Client: The target is a transport-associated protein from Haliscomenobacter, possibly just one domain of it: MISDEVLQPIEIQKKDIELALAGNESLDTNDIEVIVSGSNVKLVGQVNTWLQREEAGRIASNAAGVKSLDNELMVTFNEEYVY

My starting minibinder is: GPPVREHKVLWRPFAHVMGMSEDQLLTYLRNMPGYSVEPDPDDPRVRRIRVEYTAELYAPENKALADMAEQIERMSAVYERKAARAQ

A model of the two together, with the target as the first chain:
């Protein structure tokens, strides 16, 4: 018999996502805001590279209760560096 | 056929923005559906990235493809501005 706990929705905990992001050494999380709405998580703010953007998205998507991710992080770069 | 656009980008700066080596970036883009990368015959620093802008690109399950196209468009805009100033 499947228990009610298996079928119950898991509520997203914003703080758990924030802690997981802060624990990742490849991310500078000072510029990332986590917005939770129902089962959706939105990431807004800035990161330094595309890989960082994708890694932040993976961390958020892996959190308990997350059904959808809206990754709105912008990769910032210095145009003077690009020649 | 599907609309295809070609974008010119400065390759080494784009690799930096991606957080990848140049070889990693080439492999990354060539494994994305609807993307191709070729050298620019006139400038060894430049790559031509062709992107297929189909309804499939914008499907919700393919958000990574659409987000990458947008990033390439931003990098291409930087290239075009710098090329215009060199005129």
């Amino acid at each position: 018999m499947i228990s009610d706990e298996v079928l119950q929705p898991i509520e997203i905990q914003k703080k758990d996502i924030e802690l997981a992001l802060a624990g990742n050494e490849s991310l500078d999380t000072n510029d990332i805001e986590v917005i939770v709405s129902g089962s959706n998580v939105k990431l807004v703010g800035q990161v330094n590279t595309w890989l960082q953007r994708e890694e932040a998205g993976r961390i958020a998507s892996n959190a308990a209760g997350v059904k959808s991710l809206d990754n709105e992080l912008m990769v910032t770069f210095n145009e003077e560096y690009v020649y | 056929g599907p609309p295809v656009r070609e974008h010119k980008v400065l390759w080494r700066p784009f690799a930096h923005v991606m957080g990848m080596s140049e070889d990693q970036l080439l492999t990354y883009l060539r494994n994305m559906p609807g993307y191709s990368v070729e050298p620019d015959p006139d400038d060894p620093r430049v790559r031509r990235i062709r992107v297929e802008y189909t309804a499939e690109l914008y499907a919700p399950e393919n958000k990574a493809l659409a987000d990458m196209a947008e990033q390439i468009e931003r990098m291409s805009a930087v290239y075009e501005r710098k090329a215009a100033r060199a005129q």

Consultant: Every structure and binding effect I describe is a computed prediction, and none has been measured.

Client: Can you tell me whether D67E improves this binder's affinity for the target?

Consultant: No, predicted affinity drops sharply. In the binder's third helix, D67 packs against the target's W50 and R53 and forms a salt bridge with R53. Glutamate keeps the bridge and the W50 contact but stops packing on R53, while the binder's Q71 loses W50. The charge is unchanged, so the extra length probably spoils a close fit.

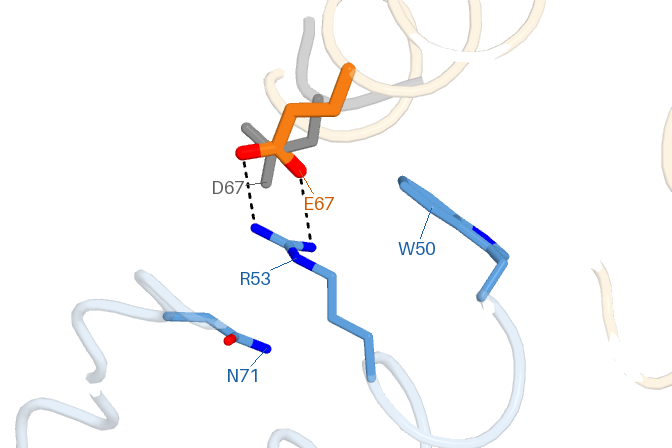
D67E with the target's W50, R53 and N71, showing the old side chain in gray, the new one in orange and target residues in blue. Dashes in these pictures mark polar contacts in a single prediction; the description keeps to bonds found in a majority of the models.

Client: What happens to binding when the binder carries Q71M?

Consultant: Predicted binding improves. Q71, also in the third helix, rests against the target's W50, whereas methionine reaches V75 and F77. A flexible, nonpolar chain plausibly suits that hydrophobic patch better than an amide, even though the binder's K82 loses contact with the target's V82. This design becomes the running best.

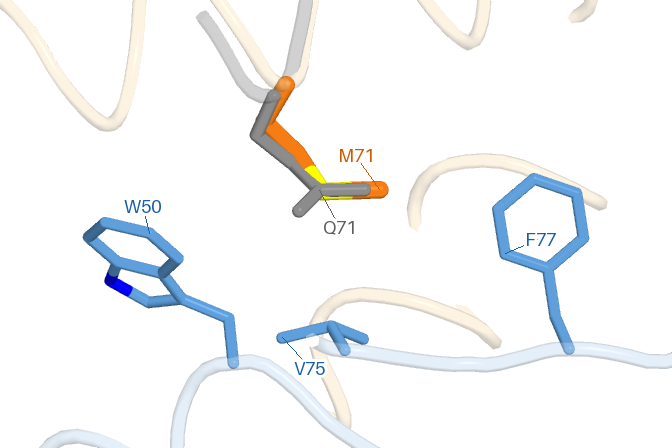
Q71M with the target's W50, V75 and F77.

Client: Does Y28I make the binder stick better?

Consultant: No, it is predicted to make binding worse. Y28, in the second helix, both packs on and hydrogen-bonds to the target's W50, while isoleucine makes no lasting contact. The binder's M20 also shifts from L51 to W50, and its D67 leaves W50 and sits near the target's like-charged E54. Tyrosine seems to help organize this area.

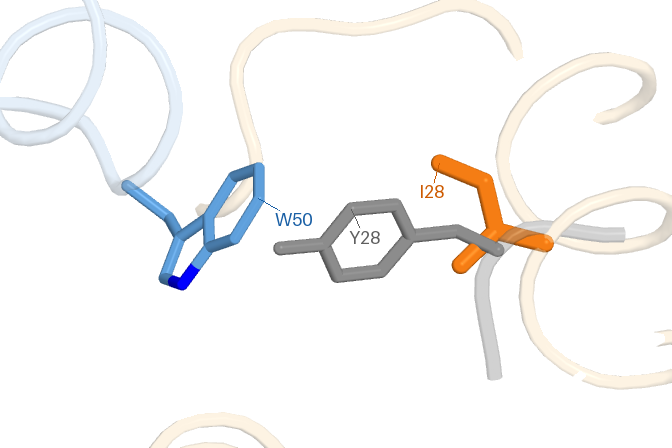
Y28I with the target's W50.

Client: Should I expect M20R to boost binding?

Consultant: No, expect essentially no change. M20, in a binder loop, packs on the target's L51. Arginine trades that for a salt bridge with E54, and the binder's Y28 gains a hydrogen bond to E54 too. The polar gains may simply offset the lost packing, so M20 stays.

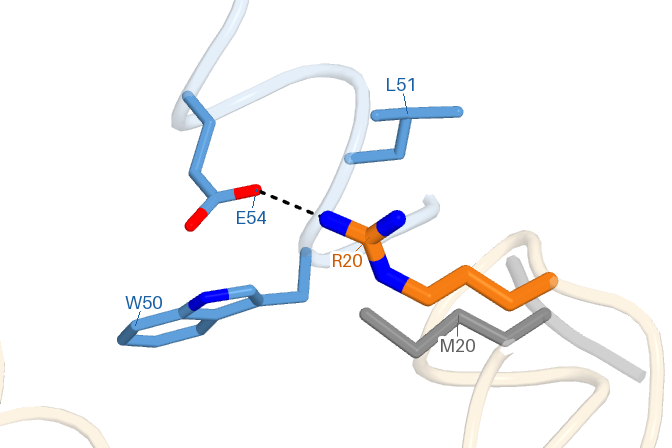
M20R with the target's W50, L51 and E54.

Client: What would you expect from Y28L?

Consultant: Expect weaker binding. Leucine still packs on the target's W50 but cannot hydrogen-bond to it, and the binder's M20 and D67 shift as they do with isoleucine. Nonpolar contact alone apparently cannot replace tyrosine's ring and hydroxyl.

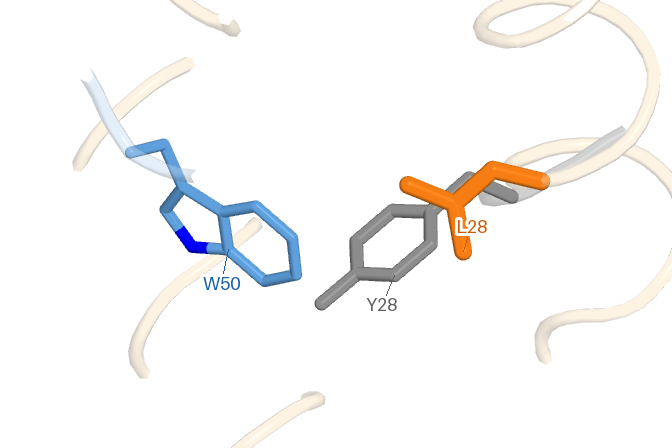
Y28L with the target's W50.

Client: Does V17M make the association less stable?

Consultant: Yes, the modelled association becomes much less stable. V17, in the first helix, makes a backbone-to-backbone hydrogen bond with the target's W50 and packs on F77 and V82. Methionine keeps the bond and F77 but loses V82. That seems a small loss for such a decline, so the longer chain may also fit poorly.

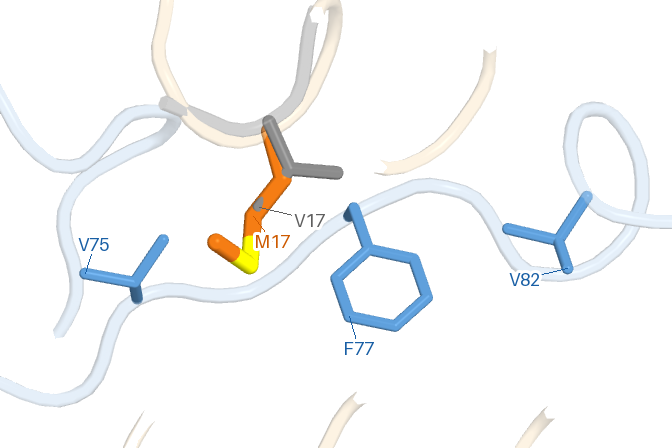
V17M with the target's V75, F77 and V82.

Client: Would D67L improve affinity?

Consultant: No, predicted affinity drops. Leucine packs on the target's W50 and M74 but gives up both the salt bridge and the packing with R53. The binder gains salt bridges from K63 to the target's D70 and E72, and a contact from A64 to W50, though its M20 loses L51. Since glutamate also falls short, the site probably prefers aspartate's combination of charge and short reach.

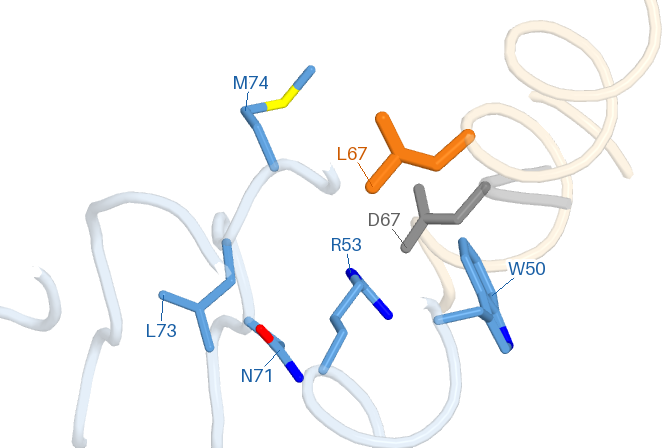
D67L with the target's W50, R53, N71, L73 and M74.

Client: What happens to binding with V17L?

Consultant: It probably deteriorates. Leucine retains the backbone bond to the target's W50 and the packing on F77, but exchanges V82 for V75. Like methionine, it is larger than valine, which suggests that being hydrophobic is not enough here and shape matters.

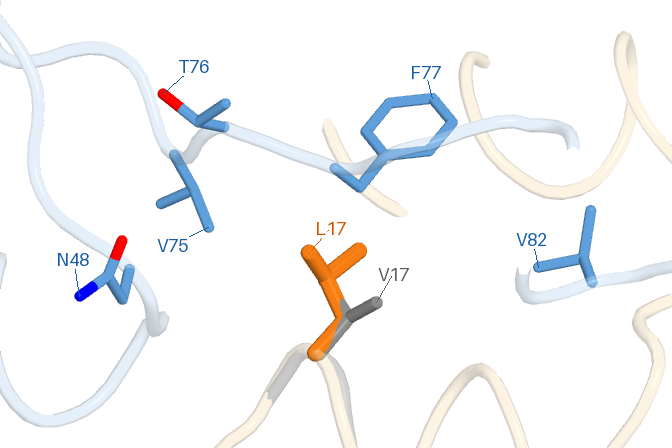
V17L with the target's N48, V75, T76, F77 and V82.

Client: In your view, does G19H help the binder stick?

Consultant: No, it makes predicted binding far worse. G19, in the loop after the first helix, only grazes the target's T49 and L51. With histidine, the complex has no reliable predicted arrangement, so I cannot describe new contacts. Glycine may allow a tight turn or close approach that a bulky side chain prevents.

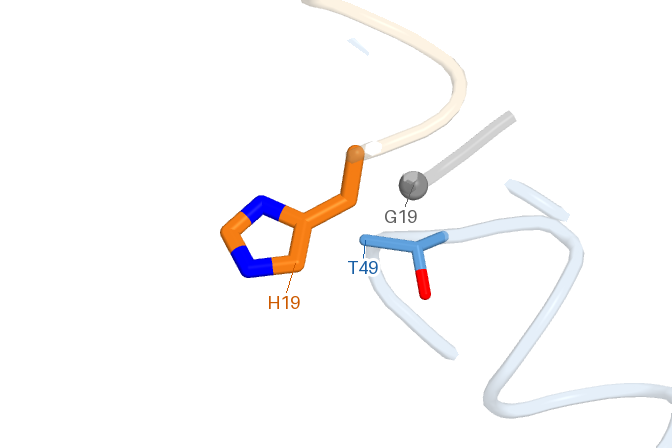
G19H with the target's T49.

Client: Should I expect a boost from R74V?

Consultant: No, expect a decline. From the third helix, R74 hydrogen-bonds to the backbone of the target's V75. Valine's side chain cannot do that and only brushes F77, while the binder's V78 also loses F77. Arginine's reach and polar tip both seem useful.

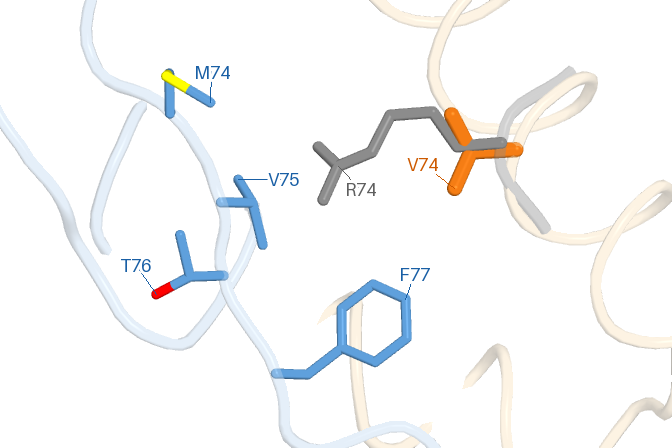
R74V with the target's M74, V75, T76 and F77.

Client: What would you expect if the binder carried V17W?

Consultant: Expect much weaker binding. The backbone bond to the target's W50 and the F77 contact persist, but V82 is lost again, and the binder's M75 comes away from F77. All three larger replacements fare worse than valine, so I infer that space is limited.

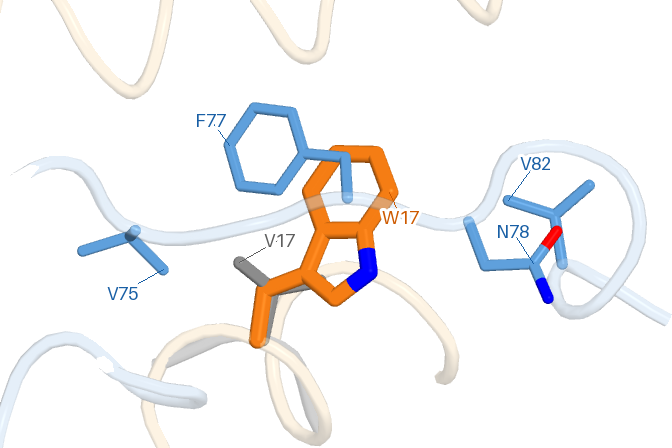
V17W with the target's V75, F77, N78 and V82.

Client: Does P13F make the association less stable?

Consultant: No, it is predicted to become more stable. P13, in the first helix, touches only the target's V82. Phenylalanine instead packs against F77, N78, E79, Y81 and Y83, along the target's C-terminal loop. Its broad ring probably gives that aromatic-rich stretch a surface to settle on. The running best now carries Q71M and P13F.

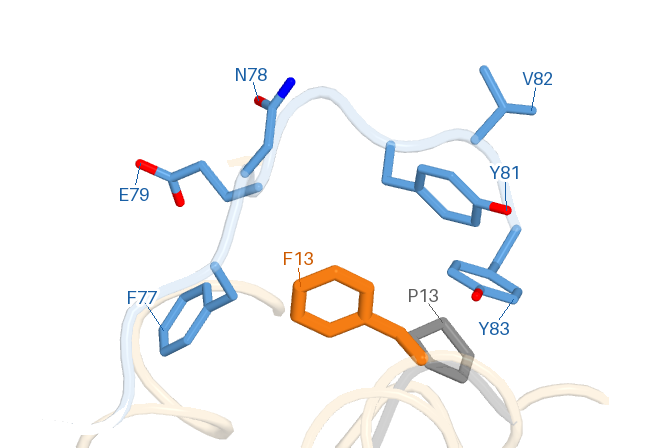
P13F with the target's F77, N78, E79, Y81, V82 and Y83.

Client: Could you tell me whether R74F improves affinity?

Consultant: No, predicted affinity falls steeply. In the running best, R74 packs on the target's F77 as well as bonding to the V75 backbone. Phenylalanine keeps only the packing. The binder's F13 also loses E79, and its D67 sits near the target's like-charged E54. A ring apparently cannot stand in for that hydrogen bond.

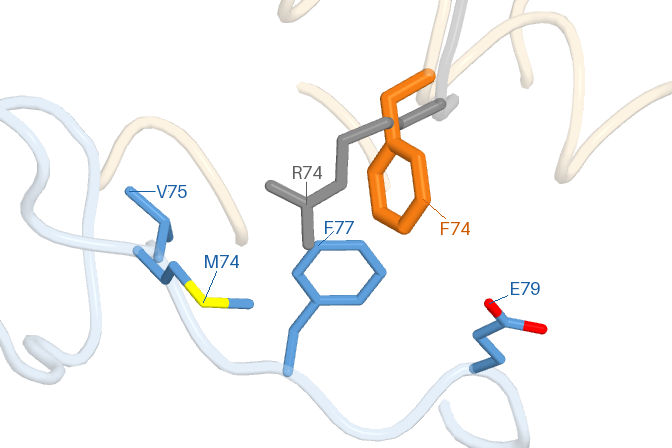
R74F with the target's M74, V75, F77 and E79.

Client: How does binding respond to K82N?

Consultant: It probably stays level. The binder's K82, late in the third helix, hydrogen-bonds to the backbone of the target's E79, while asparagine packs on the target's V82 instead. The two contacts may be of similar value, and K82 is retained.

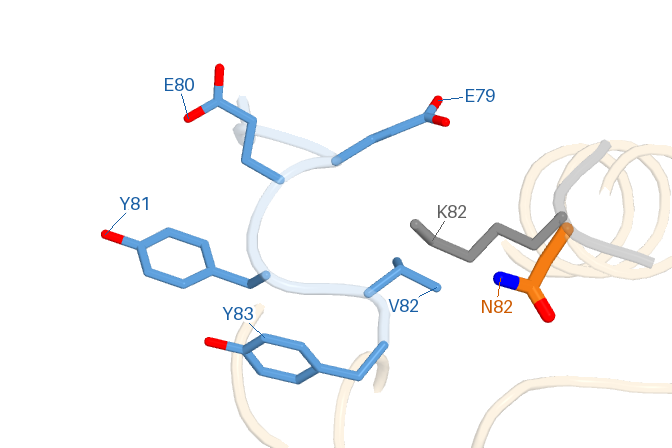
K82N with the target's E79, E80, Y81, V82 and Y83.

Client: Does R85K make the binder stick better?

Consultant: No, predicted binding stays roughly where it was. R85, near the end of the third helix, forms a salt bridge with the target's E80. Lysine makes no persistent contact, and the binder's F13 loses N78. The bridge may be exposed to water and so contribute little. The running best keeps R85.

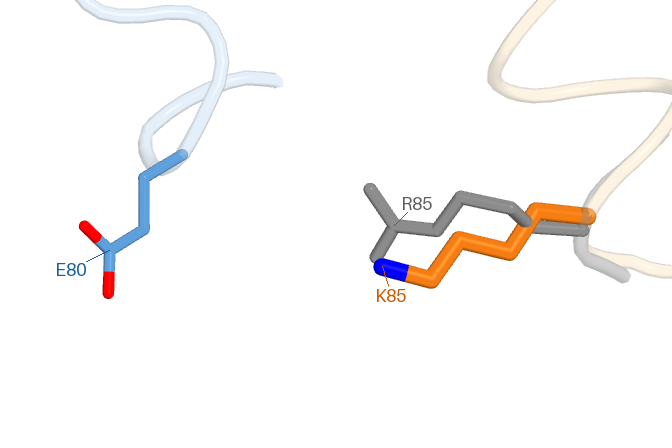
R85K with the target's E80.

Client: Is R74P likely to boost binding?

Consultant: No, expect a decline. Proline packs on the target's F77 but loses the bond to the V75 backbone, and the binder's K82 loses its bond to E79. Proline can strain a helix, but valine and phenylalanine also lack the V75 bond, making that the likelier common cause.

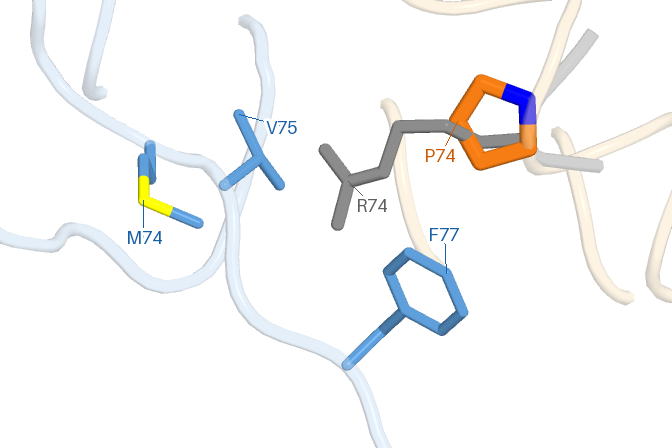
R74P with the target's M74, V75 and F77.

Client: What would you expect with M18F?

Consultant: Weaker binding is likely. M18, at the end of the first helix, packs on the target's W50 and makes a backbone-to-backbone hydrogen bond with L51. Phenylalanine preserves both, and the only loss is between the binder's F13 and the target's N78. These contacts do not really explain the decline.

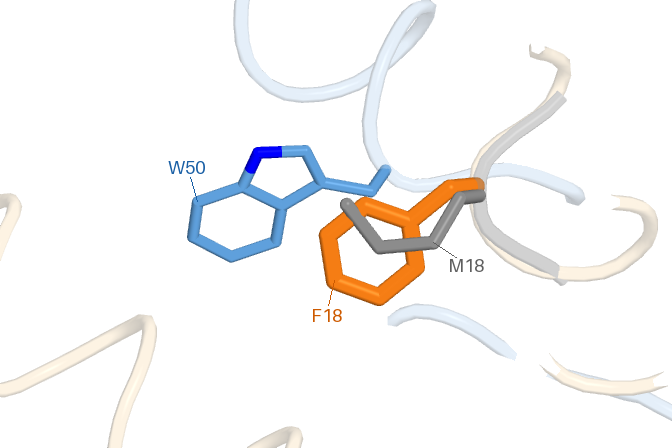
M18F with the target's W50.

Client: Does M75Y make the association less stable?

Consultant: Yes, the predicted association is far less stable. M75, in the third helix, packs on the target's F77, which tyrosine hardly reaches. The binder's R74 also loses F77, and its F13 loses N78 and E79. The bulky, rigid ring may displace the target's loop.

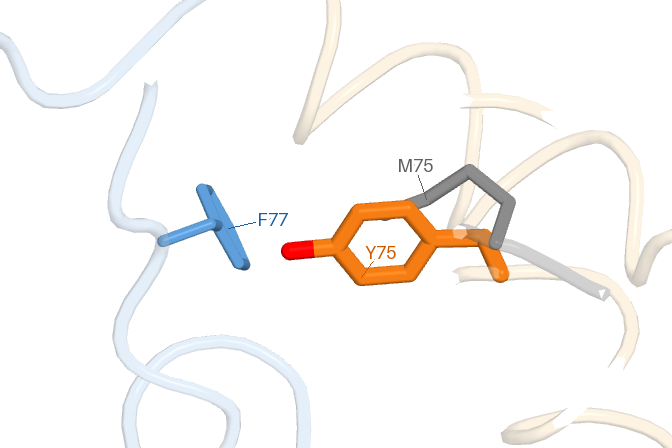
M75Y with the target's F77.

Client: Which design comes out best overall?

Consultant: The one carrying Q71M and P13F, which is predicted to bind far better than the start, with a confidently modelled interface: GPPVREHKVLWRFFAHVMGMSEDQLLTYLRNMPGYSVEPDPDDPRVRRIRVEYTAELYAPENKALADMAEMIERMSAVYERKAARAQ

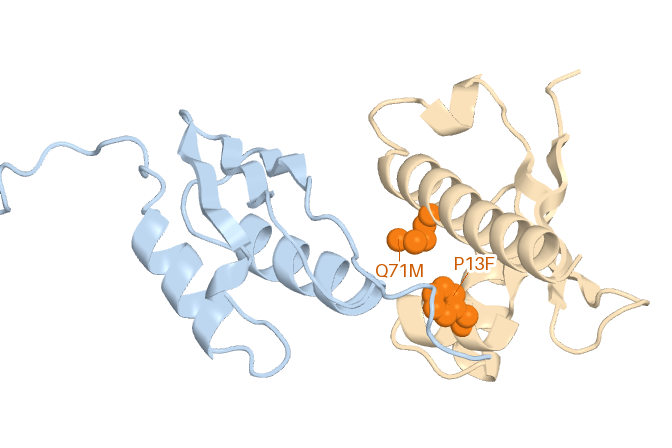
The whole final complex, with the target in pale blue, the binder in pale orange and the side chains that differ from the start as orange spheres.

Client: So what does this target want from a binder?

Consultant: The predictions favor a close fit around the target's W50 and along its loop from V75 to Y83. Around W50, they favor the binder's Y28 for hydrogen bonding, M18 for packing, and a short acidic D67 that also pairs with the target's R53. Binder positions 17 and 18 supply backbone bonds to W50 and L51, with compact valine preferred at 17 and glycine next door at 19.

Along the target's loop, they favor a broad aromatic ring at binder position 13, flexible methionines at 71 and 75, and arginine at 74 to reach the target's V75 backbone. Binder positions 20, 82 and 85 look more forgiving, though each has only one swap behind that judgment.

The predictions argue against enlarging 17 or 19, putting rings at 18 or 75, lengthening the acid at 67, or replacing the polar contacts at 28, 67 and 74 with purely nonpolar side chains.